Mutations in a nanobody designed against signal peptidase I

The target is signal peptidase I from Katanobacteria, possibly a single domain of the protein.

Target sequence: MSQIETGNLNKKTLENPETRGWVLGNFIDLSLPFHSKDVEIKWGRHKKGETKDSAYVDVPTKALAILIYGKLSIKFPEQDQDIVLEKEGDYIYNEGRLHHILNVFEDSLLITIRWPSLKA

Starting nanobody, numbered sequentially rather than by an antibody scheme: QVQLQESGGGLVQAGGSLRLSCAASGNIISTSDNGWYRQAPGKEREFVASIESSGETFYADSVKGRFTISRDNAKNTVYLQMNSLKPEDTAVYYCAVDSDSYWSTGPYYSYWGQGTQVTVSS

All structures and binding effects described here are computed predictions, not measurements.

Judged against the starting design, Y102→Q confers essentially no change in predicted binding. Y102, in the binder's CDR3, has no steady contact with the target, and glutamine only grazes target V57. Little is gained or lost, and the starting sequence remains the working design.

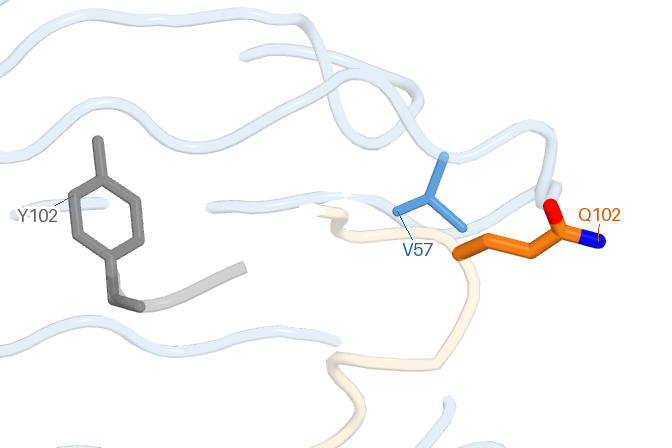
Y102→Q near target V57, with the old side chain in gray, the new one in orange and target residues in blue. Each close-up shows one of several predicted models, with close polar atoms joined by dashes; the discussion ignores those that don't recur across predictions.

The modelled interaction of the S54→T + P107→L mutant loses much strength against the working design. Binder S54, in CDR2, rests against target E50. Binder P107, in CDR3, packs against target T19, W22 and F27 and hydrogen-bonds through its backbone to R20. The mutant has no reliable pose and is dropped. Losing the compact proline ring could disturb this packing, but the two mutations cannot be separated here.

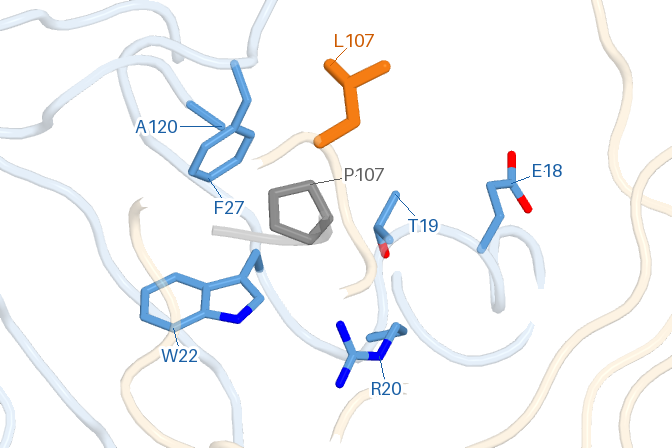
P107→L overlaid on the earlier pose, with target T19, R20, W22 and F27.

In silico, D100→N + S101→Q should lower affinity for the target. Both CDR3 residues lie lightly against target S54, and D100 also brushes A55. The pair removes a negative charge and lengthens a side chain, and the model no longer places the binder with confidence. Such faint original contacts do not explain the loss, and neither mutation is kept.

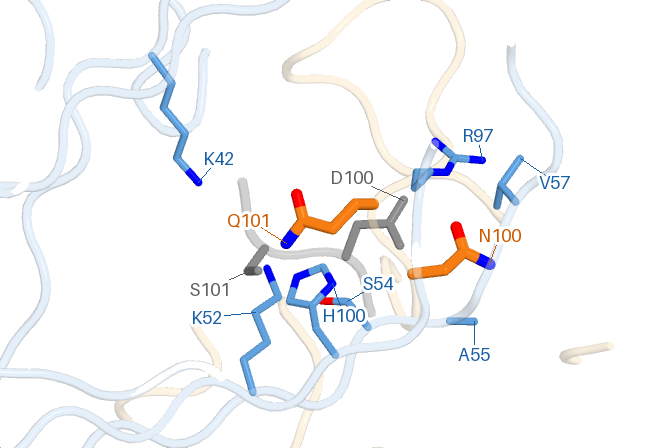
D100→N + S101→Q overlaid on the earlier pose, near target K52, S54, A55 and R97.

Once D33→M is in the sequence, affinity is expected to be much lower. D33, in CDR1, packs against target R20 and forms salt bridges with R20 and K52. Neutral methionine cannot pair with these positive charges, which probably explains why no dependable pose emerges. Aspartate stays.

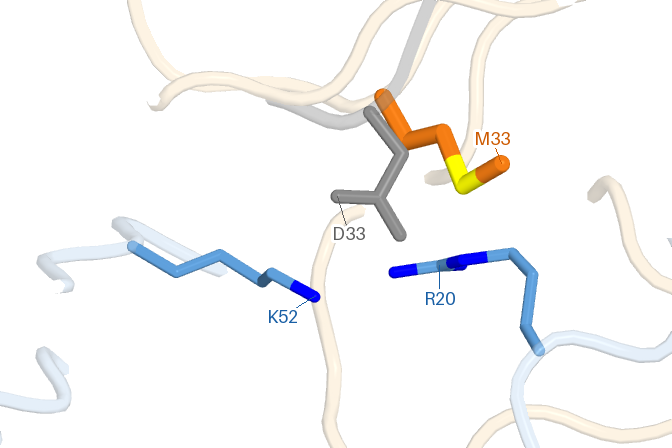
D33→M beside target R20 and K52.

Relative to the working design, W103→D confers improved predicted binding. The CDR3 tryptophan has no consistent target contact, whereas the aspartate makes a backbone hydrogen bond to target R114. Its neighbours also engage: binder S99 bonds to the backbone of target D53, binder S101 packs against target L102, and binder Y102 bonds to target N94. The backbone bond from binder P107 to target R20 is lost. Replacing a bulky, idle ring with a small acidic group may let the loop settle against this arginine-bearing surface. W103→D enters the working design.

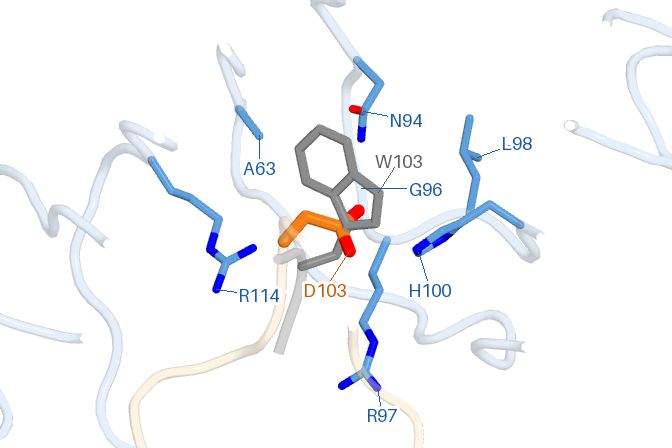
W103→D among target N94, R97, H100 and R114.

The T105→S mutant roughly keeps the modelled interaction strength of the working design. The CDR3 threonine sits at the fringe of target E40, R97 and R114. Serine retains the hydroxyl and hydrogen-bonds to R97, but the bond brings no clear advantage, so threonine is retained.

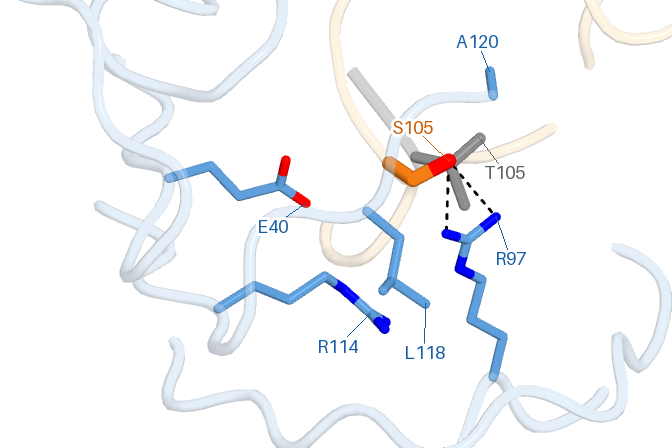
T105→S near target E40, R97 and R114.

According to the model, F58→G should raise affinity for the target. F58, in CDR2, packs against target P17, which glycine scarcely reaches. Binder P107 regains its backbone bond to target R20. Meanwhile binder S99 loses its bond to target D53, and binder D100 loses a backbone bond to target K52 and a salt bridge with R97. The contacts alone do not account for the gain, although removing the ring may allow the binder to seat differently. F58→G is carried forward.

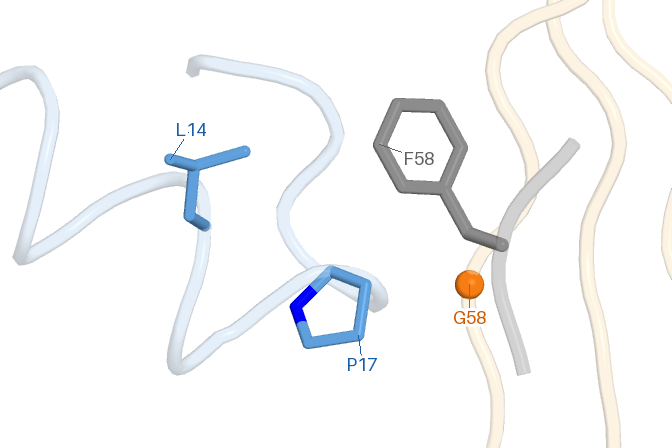
F58→G opposite target L14 and P17.

With G58→M in the sequence, predicted affinity is far lower. Glycine's marginal contact with target P17 gives way to a complex that cannot be modelled with confidence. Size alone is an unlikely cause, since phenylalanine was accommodated here earlier, and the contacts offer no other explanation. Glycine stays.

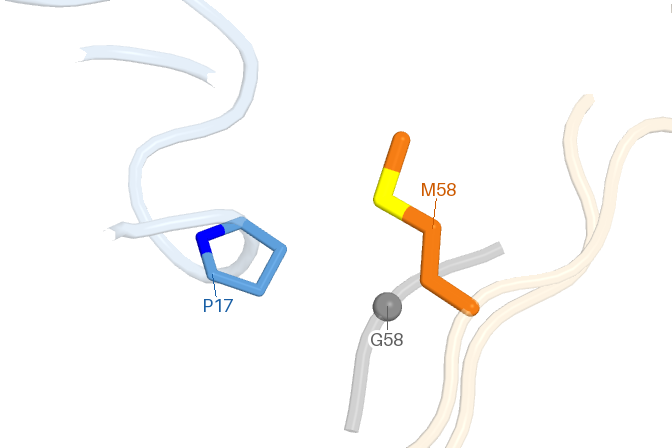
G58→M opposite target P17.

Judged against the working design, S30→T + S104→V confers diminished predicted binding. At CDR1 position 30, either residue just brushes target T51. In CDR3, valine keeps the backbone bond that S104 makes to target R97 and adds packing against V59. However, binder T31 loses its packing on target T51 and K52, and binder G106 loses its backbone bond to target W22. These losses seem to outweigh the new hydrophobic contact, though neither mutation can be singled out. Both are discarded.

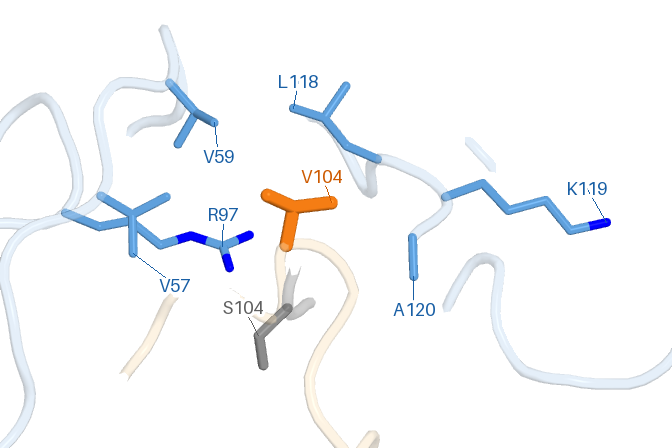
S104→V near target V57, V59, R97 and L118.

The computed interaction of the S54→D mutant loses strength against the working design. Like the binder's serine, aspartate packs against target K47 and E50, but it brings a negative charge close to that of E50. Repulsion probably adds to the cost of a larger side chain here. New contacts from binder D100 and S101 to target K52, and from binder S101 to target S54, do not compensate, and serine is kept.

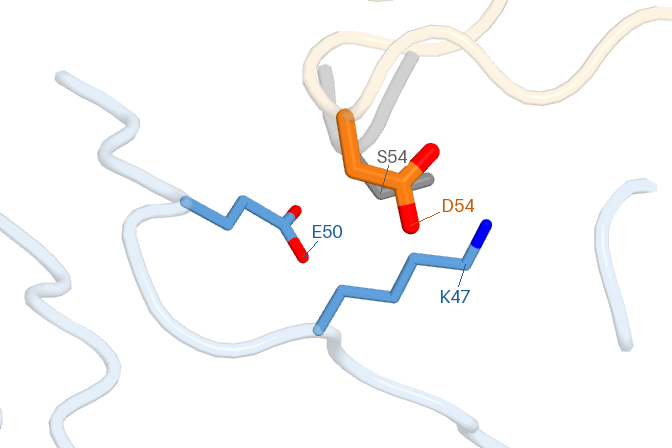
Binder S54→D beside target K47 and E50.

In silico, D98→G should not appreciably alter affinity. D98, in CDR3, packs against target R20 and forms a salt bridge with it, while glycine makes only a glancing contact. The bridge appears dispensable, perhaps because binder D33 also pairs with this arginine. With no gain, the working design keeps D98.

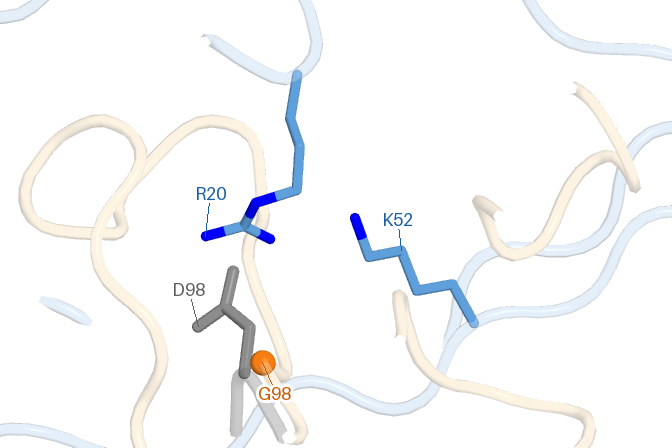
D98→G near target R20 and K52.

Once D100→T is in the sequence, expected affinity is about the same. The CDR3 aspartate packs against and hydrogen-bonds to target S54, whereas threonine makes a backbone bond to target K52. Binder D103 gains packing on target R97, and binder Y108 loses it on target F27. The exchanges appear to balance, suggesting that position 100 does not need a charge. The mutation is not adopted.

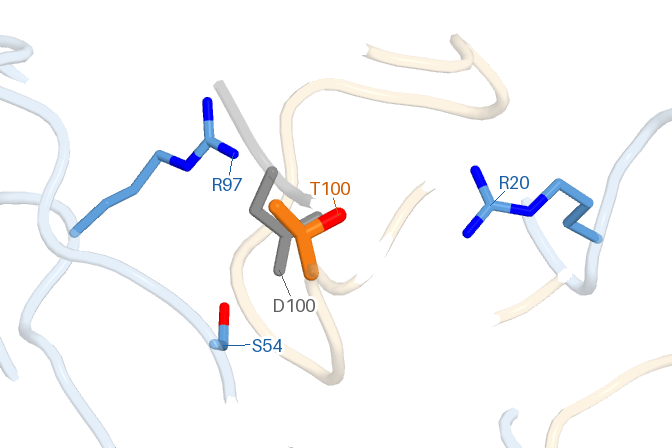
D100→T near target R20, S54 and R97, with the old binder overlaid on the new pose.

Compared with the working design, S54→F + G106→M confers greatly diminished predicted binding. Binder S54 lies against target K47 and E50, and G106, in CDR3, makes a backbone bond to target W22. Both small residues become large and hydrophobic, and no trustworthy pose results. Crowding at either site is plausible, as is the loss of glycine's backbone flexibility. Neither mutation is retained.

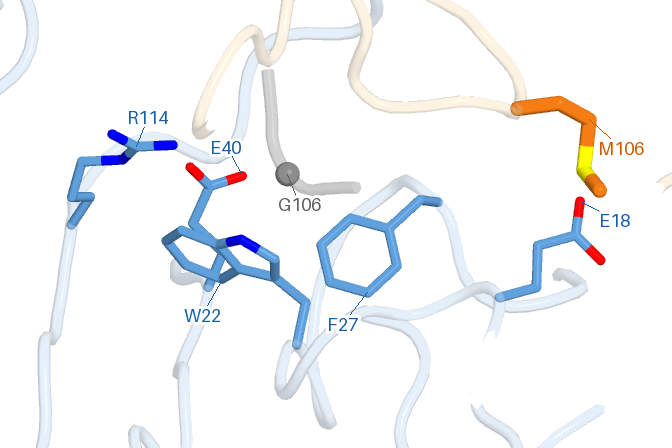
G106→M overlaid on the earlier pose, with target E18, W22, F27, E40 and R114.

The modelled interaction of the D33→H mutant loses much of the working design's strength. Histidine is polar, but it lacks the negative charge that pairs the CDR1 aspartate with target R20 and K52. As with methionine, the binder finds no settled position, which suggests that this site needs the compact carboxylate. D33 stays.

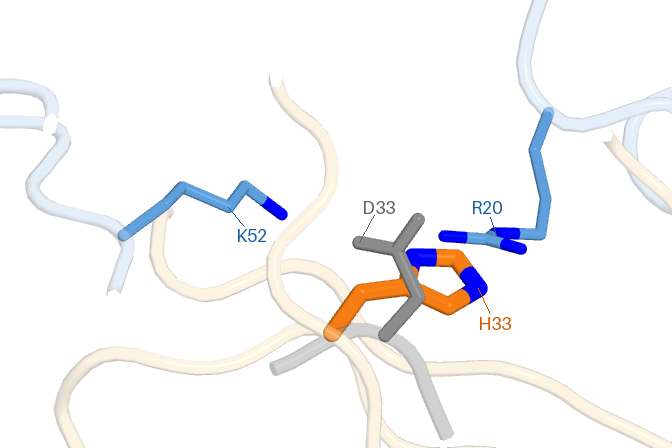
D33→H beside target R20 and K52.

By prediction, S99→N + Y102→S should raise affinity substantially. In CDR3, S99 only skims target S54 and A55, whereas asparagine forms a backbone-to-backbone hydrogen bond with A55. Position 102 remains peripheral, with tyrosine grazing target V57 and serine grazing V57 and R97. Binder S54 gains a backbone bond to target E50 and binder D100 gains one to target R97, while binder Y108 loses its packing on target A120. The added main-chain bonding suggests a better-fitting loop conformation, although the credit cannot be divided between the mutations. Both join the working design.

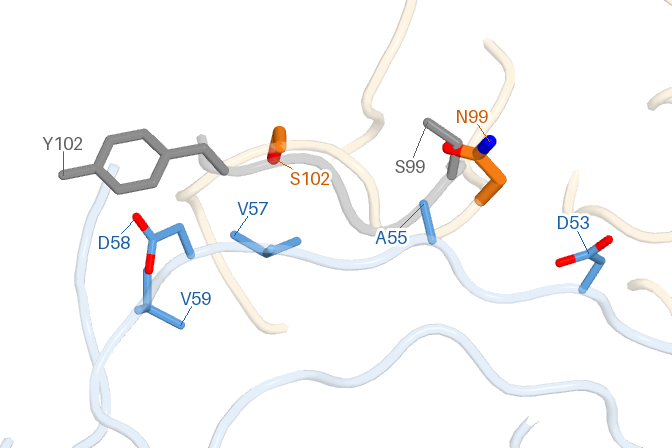
S99→N + Y102→S along target D53, A55, V57 and V59.

With S54→T alone in the sequence, predicted affinity is much lower. The CDR2 serine packs against target K47 and E50 and makes a backbone bond to E50, but threonine keeps only the E50 packing. Its extra methyl group may disrupt a close fit, consistent with the poorer outcome of every mutant carrying a larger residue here. This mutation could also have been enough to cause the earlier loss with S54→T + P107→L, which leaves the effect of leucine unresolved. Serine is kept.

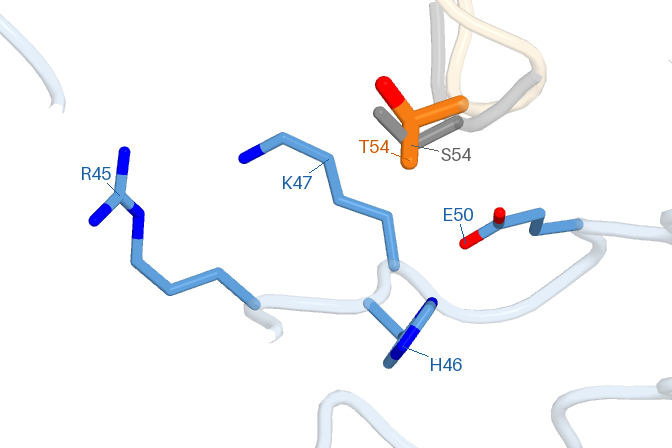
Binder S54→T near target R45, H46, K47 and E50.

The best design overall carries F58→G + S99→N + Y102→S + W103→D. It has a confidently modelled interface and is predicted to bind far better than the starting nanobody.

Final sequence: QVQLQESGGGLVQAGGSLRLSCAASGNIISTSDNGWYRQAPGKEREFVASIESSGETGYADSVKGRFTISRDNAKNTVYLQMNSLKPEDTAVYYCAVDNDSSDSTGPYYSYWGQGTQVTVSS

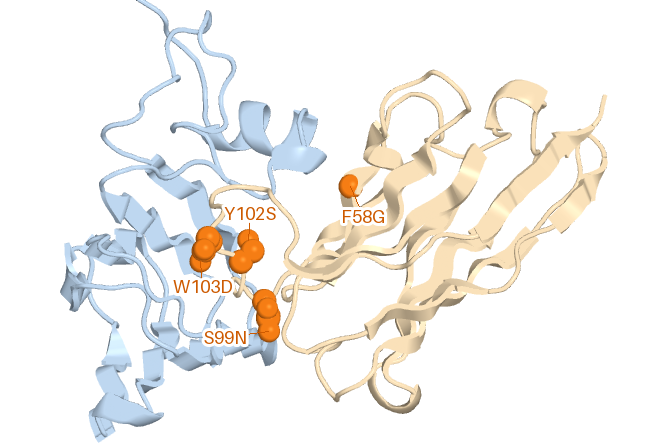
The whole final complex, with the target in pale blue, the binder in pale orange and side chains that differ from the start as orange spheres.

Against this target, the predictions favor an aspartate at binder position 33, paired with target R20 and K52, and a small, neutral serine at binder position 54, against target K47 and E50. These are the clearest side-chain requirements. The salt bridge from binder D98 to target R20, by contrast, can be removed at little predicted cost.

Much of the remaining interface relies on backbone hydrogen bonds: binder T31 to target D53, binder N99 to target A55, binder D100 and S104 to target R97, and binder G106 to target W22. Binder P107 and Y108 pack against target F27, the proline also covers target T19 and W22, and both join binder Y109 in bonding to target R20. Framework F47 of the binder rests on target P17 and E18. The favored design keeps this glycine, proline and aromatic set, although none of its members was mutated alone.

The predictions also favor glycine at binder position 58, aspartate in place of tryptophan at 103, and asparagine at 99 together with serine at 102. Binder positions 100 and 105 tolerate the small polar alternatives tried singly. They disfavor removing the charge at 33, enlarging or acidifying 54, and placing methionine at 58, and an added local contact does not appear to help when it comes at the expense of established ones.